Engineer: How does a small binder hold a surface where exposed hydrophobic side chains lie among lysines and arginines? It has to cover the greasy parts while giving the charges partners or access to water. The target here is a bacterial NodB homology domain-containing protein.

Target sequence: MKRGWGDYQTNKRKFSIPVLTYHHVSPEGDFINVKPQIFEAQMRYLSEHGFTTLHTDEFMSILSGKKIPPKKSLMITFDDGWLDNWLVAFPILKKYGIKAVIFVITSLIAEKGRRHRVDEGTSVRLPDHKECQKMIQEGHASEVMLSWEEITEMLKSGLIEIQSHTHTHKRWDKLYKDTAKQIDNLNRELKTSKKVIEEKLDSRCNALCWPQGKYIKDYVDLAMSLGYELLFTTEKGANTQGTEPWKIRRIVIGNISLLTFRKKLFIHSRSWISKAYLRVFK

Starting minibinder: MAETIRRLIRTLERIARMLRENPDLMDEEGDQSEPTAREIALAEEIFRLIEEAEDLVEEIEEMLAQ

Co-folded model of the target and the binder:
């Protein structure tokens, strides 16, 4: 029997996989929004420079050591399930063959409706993030969030994967001090979100992104017991050998210059630089 | 092999000099203002030097694996 083979494989499979976080792709440019032309320049850069985009199955295979990734591998993620992901981001992703994962708040996804995208000739004005939040609060979520019809069409492209951002996006730690009450409510949240996604899309829901990145060990244990295998956070950094599947790091991408985007990719695609950079420039 | 190692050392020394002379060169948390032509050229140069260093390390590793 040979011992130490795992150590050799671990050394030969050094990788650093950045997971990028987006929310809106819309005309209002701030840290939560990326202007469509800037987002397109970012996706074009990835396509032209040989980057490989990943879905969760590929990412899990890499983290577990079952697959050796290409050197320029990354994951694109979107939080919340905003309608502009369908209207604006999806045409761009499709144009450049870019894979992405959308974490959806399942209670906010509209049952029906298929709005025409910008590449289908729409000129519909997109509200900014503040107005989107107001519309949700006023009971108009369907006007600013994705629908299951649009999600299903994106899934058929083979480029878009749908995963959980919980059912209601509530902060149960803010609503209850009693951890047992937090867990009872989160149990229903995570079960409902997983069930809705799997039934609507006939696809596996095994990944979760925490509302505002807030979690404790008991939340992790609960999610894993319910069949979630990848838990995405707001902790800045890339993912390397030894990254725990319940603690996936992400890098928020805002309305930044292409040079800054290139720097982020360069730094965080290299584990030795990413670690040194975070120590110096945190 | 000796020549490959010498090239690696010179490449690393140039990288270190550029970072000392341009302390914000690899700052990825900068503002959203348009970069100058000089900033773009410096970033592209250090990307090239780091990639060259990585290629030289791979070359050395291949020699040692024989």
């Amino acid at each position: 029997m040979k011992r130490g083979w795992g150590d050799y494989q671990t050394n030969k499979r050094k990788f650093s996989i950045p997971v990028l976080t987006y929310h809106h792709v819309s005309p209002e440019g701030d840290f939560i929004n990326v202007k469509p032309q800037i987002f397109e320049a970012q996706m074009r850069y990835l396509s032209e420079h040989g980057f490989t985009t990943l879905h969760t199955d590929e990412f899990m295979s890499i983290l577990s050591g079952k697959k050796i990734p290409p050197k320029k591998s990354l994951m694109i993620t979107f939080d919340d399930g905003w309608l502009d992901n369908w209207l604006v981001a999806f045409p761009i992703l499709k144009k450049y063959g870019i894979k992405a994962v959308i974490f959806v708040i399942t209670s906010l996804i509209a049952e029906k409706g298929r709005r025409h995208r910008v590449d289908e000739g729409t000129s519909v004005r997109l509200p900014d993030h503040k107005e989107c939040q107001k519309m949700i609060q006023e009971g108009h979520a369907s006007e600013v969030m994705l629908s299951w019809e649009e999600i299903t069409e994106m899934l058929k492209s083979g480029l878009i994967e749908i995963q959980s951002h919980t059912h209601t996006h509530k902060r149960w730690d803010k609503l209850y001090k009693d951890t047992a009450k937090q867990i009872d409510n989160l149990n229903r949240e995570l079960k409902t979100s997983k069930k809705v996604i799997e039934e609507k899309l006939d696809s596996r829901c095994n990944a979760l992104c925490w509302p505002q990145g807030k979690y404790i060990k008991d939340y992790v244990d609960l999610a894993m017991s319910l069949g979630y295998e990848l838990l995405f956070t707001t902790e800045k950094g890339a993912n390397t050998q030894g990254t725990e599947p319940w603690k996936i790091r992400r890098i928020v991408i805002g309305n930044i210059s292409l040079l800054t985007f290139r720097k982020k990719l360069f730094i965080h695609s290299r584990s030795w630089i990413s670690k040194a950079y975070l120590r110096v420039f945190k | 092999m000796a020549e490959t190692i010498r090239r690696l050392i010179r490449t690393l020394e140039r990288i270190a000099r550029m970072l000392r002379e341009n302390p914000d060169l690899m700052d990825e948390e900068g503002d959203q203002s348009e970069p100058t032509a000089r900033e773009i050229a410096l970033a592209e140069e250090i990307f090239r030097l780091i990639e060259e260093a990585e290629d030289l390390v791979e070359e050395i590793e291949e020699m040692l694996a024989q």

Analyst: Every structure and outcome here is computed rather than measured, with binding changes reflecting how a predictive model rates each interface. Each mutant is built on the best design so far, the working design, and compared with it.

Engineer: Take L25->F, E29->Q and Q32->I in the binder's loop. L25's backbone hydrogen-bonds to target K263, E29 pairs with target K236, and Q32 rests against target N255 and I256.

Analyst: Computed binding goes down. F25 adds packing against K263, but I32 keeps only N255 and Q29 gives up the salt bridge. Those losses may outweigh the new packing.

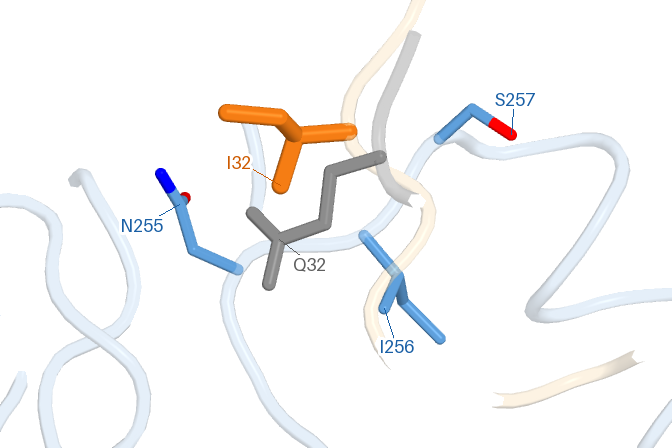
Q32->I beside target N255, I256 and S257, with the old side chain gray, the new one orange and target residues blue. Here and below, any dashes link polar atoms that lie close in one sampled model; only those that persist from model to model count as bonds in the text.

Engineer: What about M26->F, D31->R and S33->T? In that loop, M26 lies against target F266 and I267, while D31 and S33 graze target T260 and S257.

Analyst: A large predicted loss, with no reliable placement of the binder. A rigid ring may fit poorly where methionine bends, or the basic surface may repel arginine.

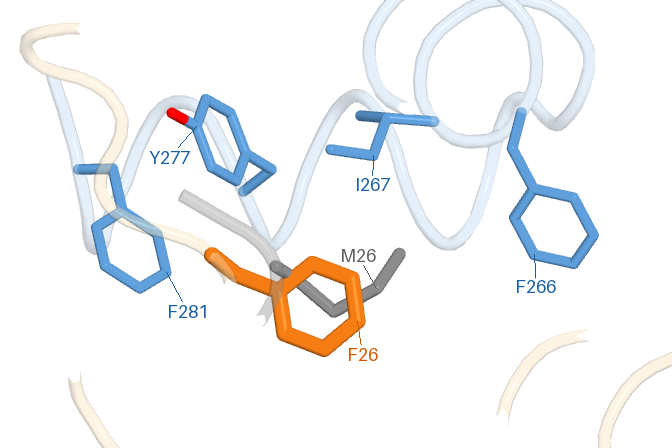
M26->F overlaid on the earlier pose, near target F266 and I267.

Engineer: And E28->Y, Q32->E and E51->M? Loop residue E28 bridges target K236 and K264 and hydrogen-bonds to H268. Q32 meets target N255 and I256; E51, in helix 2, meets target F266 and R270.

Analyst: This scores far below the working design, and its pose is uncertain. Removing the salt bridges of both E28 and E51 is a plausible cause.

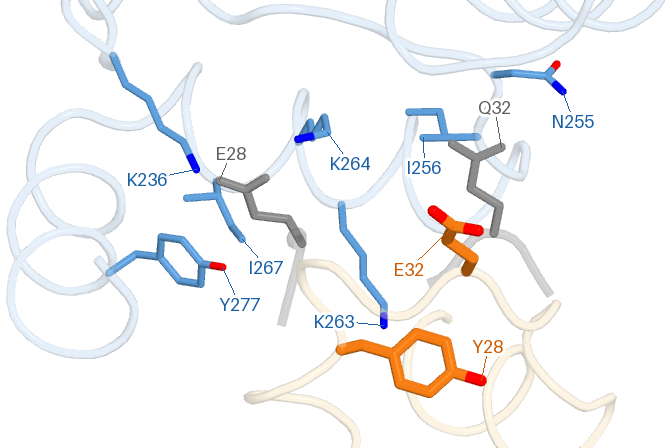
E28->Y and Q32->E overlaid on the earlier pose, near target K236, N255 and K264.

Engineer: Consider L25->N, E39->P and E54->L. L25's backbone bonds to target K263. In helix 2, E39 brushes target L259 and E54 pairs with target R270.

Analyst: Computed binding drops sharply, leaving no dependable pose. Proline could disturb the helix, and leucine cannot replace the salt bridge.

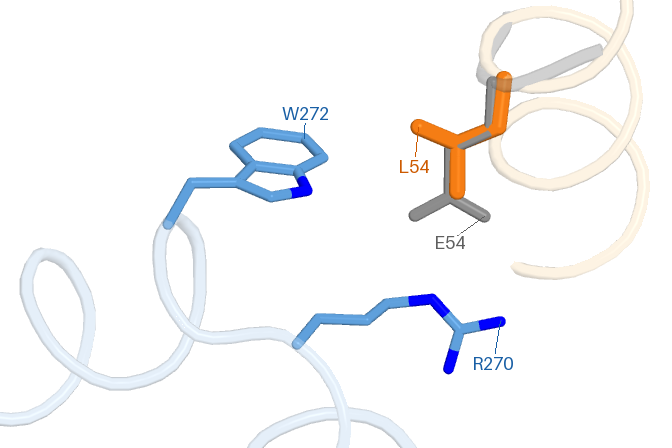
E54->L overlaid on the earlier pose, near target R270 and W272.

Engineer: How about E28->K, I50->L and E51->G? E28 pairs with target K236 and K264, and E51 with target R270. I50, in helix 2, nestles against target F266, W272 and I273.

Analyst: The predicted loss is large, and the placement unresolved. Lysine probably repels the target's lysines, while glycine may loosen the helix.

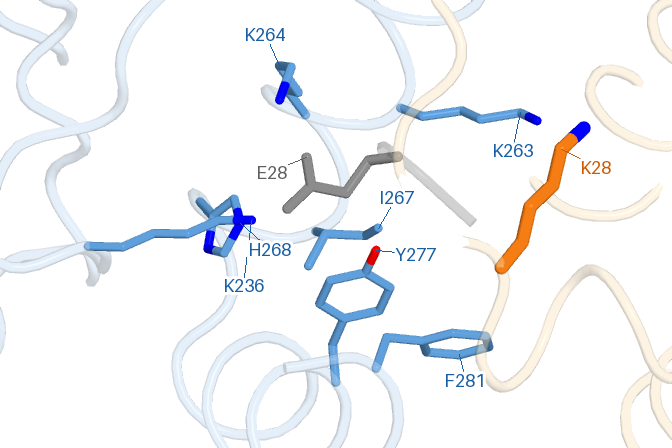
E28->K overlaid on the earlier pose, near target K236, K264 and H268.

Engineer: Suppose I50->L comes with E29->T and E58->R. I50 touches that same hydrophobic cluster, E29 pairs with target K236, and E58, in helix 2, with target K71.

Analyst: That scores below the working design. Both salt bridges disappear and L50 loses W272. New contacts, from binder A53 to target W272 and binder E61 to target K14, apparently fail to compensate.

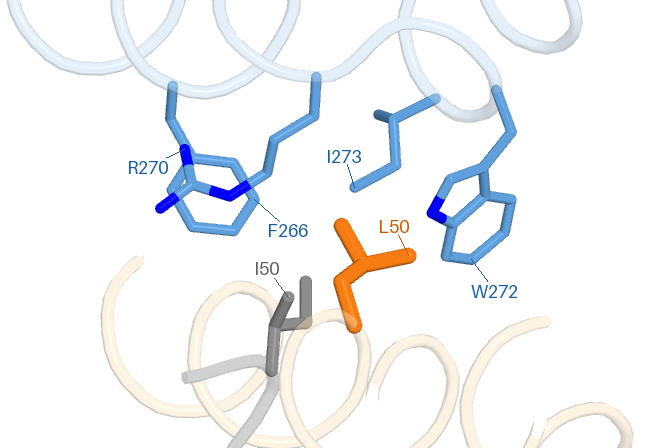
I50->L beside target F266, W272 and I273.

Engineer: What of D31->G, Q32->E and A43->V? D31 grazes target T260, Q32 meets target N255 and I256, and A43, in helix 2, touches target L259.

Analyst: A predicted gain, making this the working design. G31 and E32 form backbone-to-backbone hydrogen bonds with target S257 and N255, respectively. E32 also pairs with target K35 and touches target I38, while V43 adds target K263. Binder E58 loses its salt bridge. Glycine may let the loop settle closer, though no edit can be credited alone.

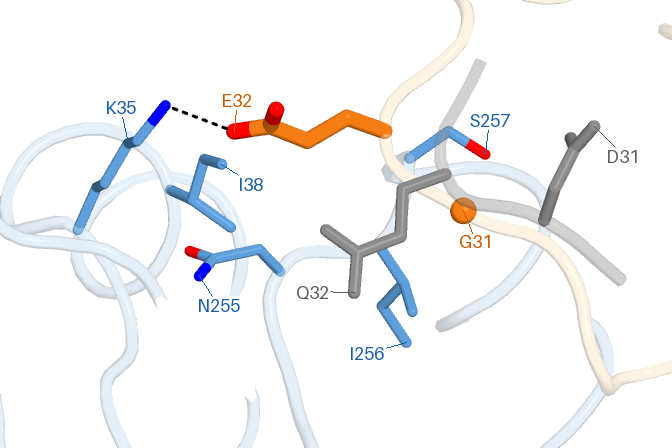
Q32->E and D31->G beside target K35, N255 and S257.

Engineer: Take E28->T and F47->L. E28 bridges target K236 and K264; F47, in helix 2, lies against target R262, K263 and F266.

Analyst: Computed binding falls steeply, without a trustworthy pose. Threonine lacks the charge, and leucine probably covers less of the patch than the ring does.

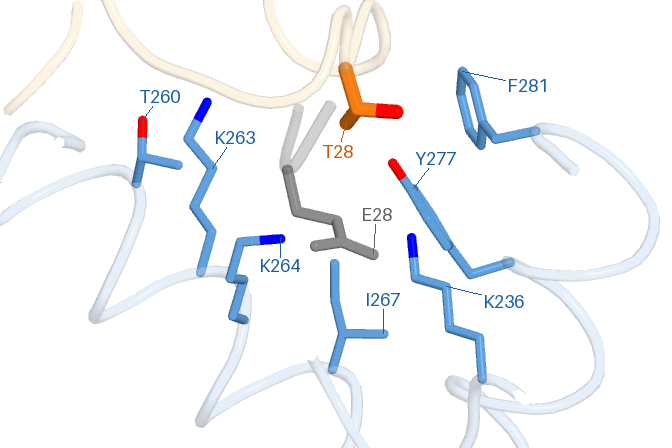
E28->T overlaid on the earlier pose, near target K236 and K264.

Engineer: And D24->E with E28->R? Loop residue D24 skims target K263, while E28 engages target K236, K264, H268 and Y277.

Analyst: This mutant scores far below the working design. E24 makes no lasting contact. R28 keeps a backbone bond to K264 and packing against Y277, but loses both salt bridges and the H268 bond. Charge reversal is the likelier cause.

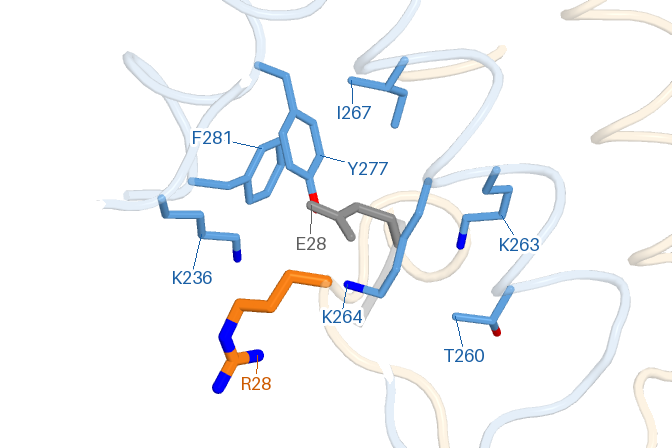
E28->R beside target K236, K264 and Y277.

Engineer: What happens with E32->I, P35->L and V43->I? E32 pairs with target K35; the binder's loop residue P35 and V43 both touch target L259.

Analyst: A large predicted loss, with the binder's position in doubt. Isoleucine cannot keep the salt bridge, and replacing proline may relax a useful loop shape.

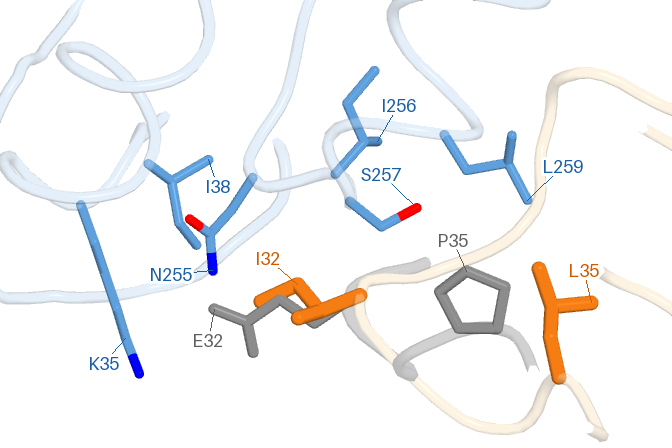
E32->I and P35->L beside target K35, N255 and L259.

Engineer: Consider D27->S and S33->R in the loop. D27 hydrogen-bonds to target Y277 and, through its backbone, target K263. S33 brushes target S257.

Analyst: Computed binding goes up, and both edits carry forward. S27 keeps only the backbone bond, R33 still just brushes S257, and binder E32 adds packing against target K35. These contacts don't clearly explain the gain.

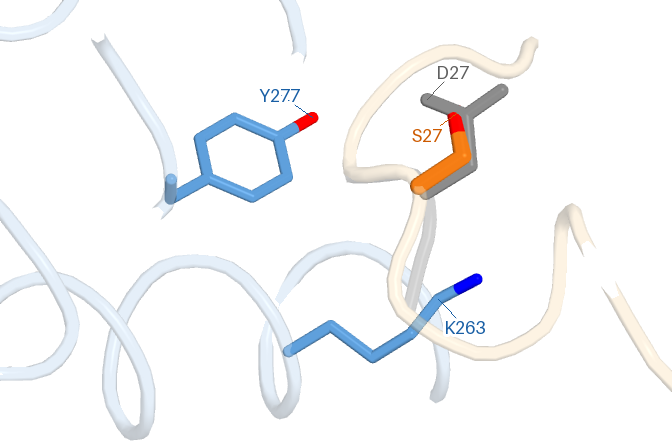
D27->S beside target K263 and Y277.

Engineer: How about E32->L and P35->D? E32 engages target K35, I38 and N255; binder P35 rests on target L259.

Analyst: It scores below the working design. D35 adds hydrogen bonds to target S257 and L259, but L32 lacks the salt bridge and binder G31 loses its bond to S257. The earlier loop arrangement seems preferable.

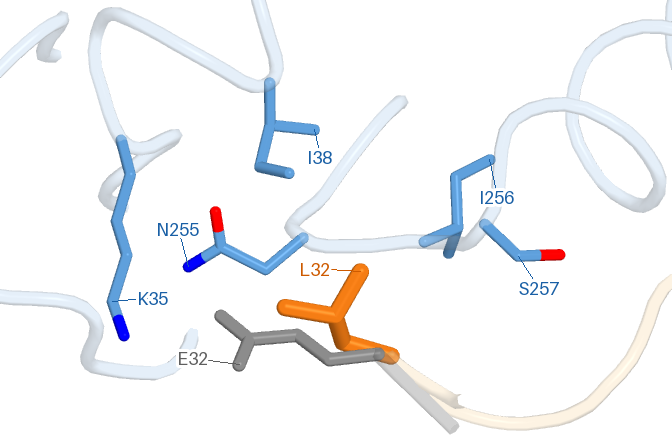
E32->L beside target K35, I38 and N255.

Engineer: And E32->T with V43->W? E32 has those same partners, and V43 touches target L259 and K263.

Analyst: Computed binding goes down a long way. W43 keeps both contacts, but T32 merely grazes target N255, and binder S27 and E28 lose backbone bonds to target K263 and K264. Either the lost charge or tryptophan's bulk could displace the loop.

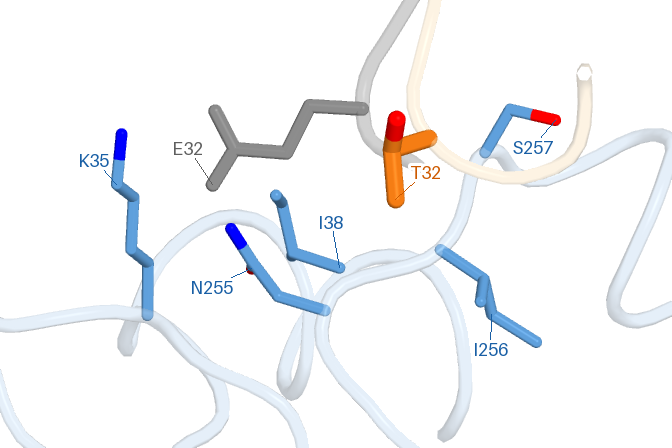
E32->T beside target K35, I38 and N255.

Engineer: What about T11->V, D24->N and E44->D? T11, in helix 1, has no stable target contact. D24 skims target K263, and E44, in helix 2, packs and pairs with target R262.

Analyst: This scores above the working design and replaces it. The shorter D44 keeps the salt bridge without the packing, V11 and N24 add no contacts, and binder M26 picks up target F266. The cause of the gain remains unclear.

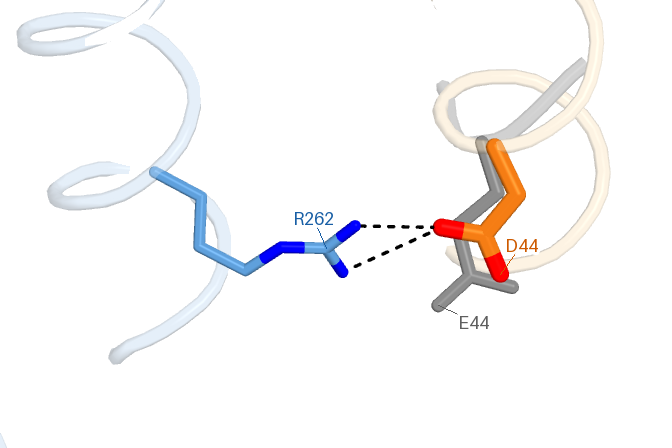
E44->D beside target R262.

Engineer: Take R33->W, F47->W and A65->L. R33 grazes target S257, F47 covers target R262, K263 and F266, and A65, in helix 2, has no regular target partner.

Analyst: The predicted loss is large. W33 and L65 add nothing, W47 retains only F266, and binder M26 and E51 each lose packing. The bigger ring probably fits this patch poorly.

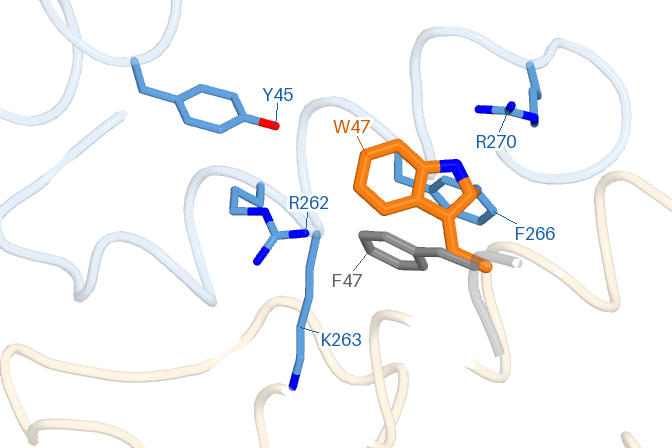
F47->W beside target R262, K263 and F266.

Engineer: What of F47->Y, E54->I and E62->Q? F47 covers that same patch, E54 bonds with target R270 and W272, and E62, further along helix 2, makes no lasting contact.

Analyst: It scores far below the working design, with no convincing pose. Tyrosine's hydroxyl may be hard to accommodate, but losing E54's polar bonds could matter as much.

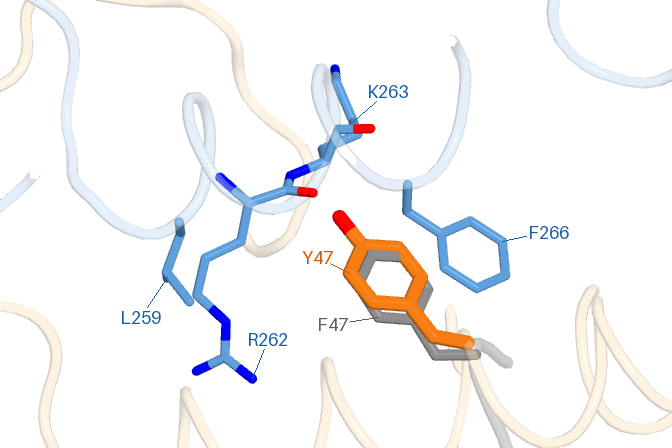
F47->Y beside target R262, K263 and F266.

Engineer: And E39->R, F47->E and Q66->M? E39 brushes target L259, F47 lies on target R262, K263 and F266, and terminal Q66 has no consistent partner.

Analyst: Computed binding drops heavily, and no reliable pose emerges. Despite the positive charges nearby, position 47 probably needs a nonpolar face against F266 and the hydrocarbon stems of R262 and K263.

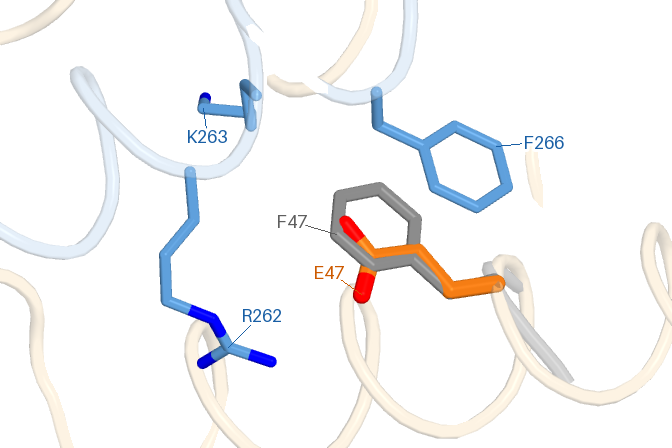
F47->E overlaid on the earlier pose, near target R262, K263 and F266.

Engineer: Which design comes out best overall?

Analyst: The one carrying T11->V, D24->N, D27->S, D31->G, Q32->E, S33->R, A43->V and E44->D. It scores far above the start, with a confidently predicted interface.

Its sequence: MAETIRRLIRVLERIARMLRENPNLMSEEGGEREPTAREIALVDEIFRLIEEAEDLVEEIEEMLAQ

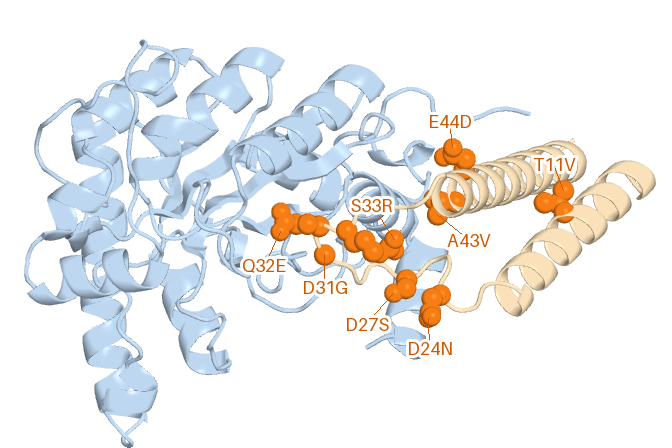
The whole final complex, with the target pale blue, the binder pale orange and side chains differing from the start as orange spheres.

Engineer: So what does this target want from a binder?

Analyst: The predictions favor precisely placed acids around a hydrophobic core. Binder E28 pairs with target K236 and K264, E32 with target K35, D44 with target R262, and E51 and E54 with target R270. Placement seems to matter more than net charge, since each predicted gain includes removing a loop aspartate.

For packing, they favor binder M26, F47 and I50 around target F266, and binder P35 and V43 against target L259. The loop adds backbone hydrogen bonds through positions 25, 27, 28, 31 and 32, perhaps helped by glycine at 31.

They argue against replacing binder E28 or F47, even with another aromatic at 47, and against removing the acid at 32 or 54. Because the edits come in groups, each of these single-position preferences remains an inference.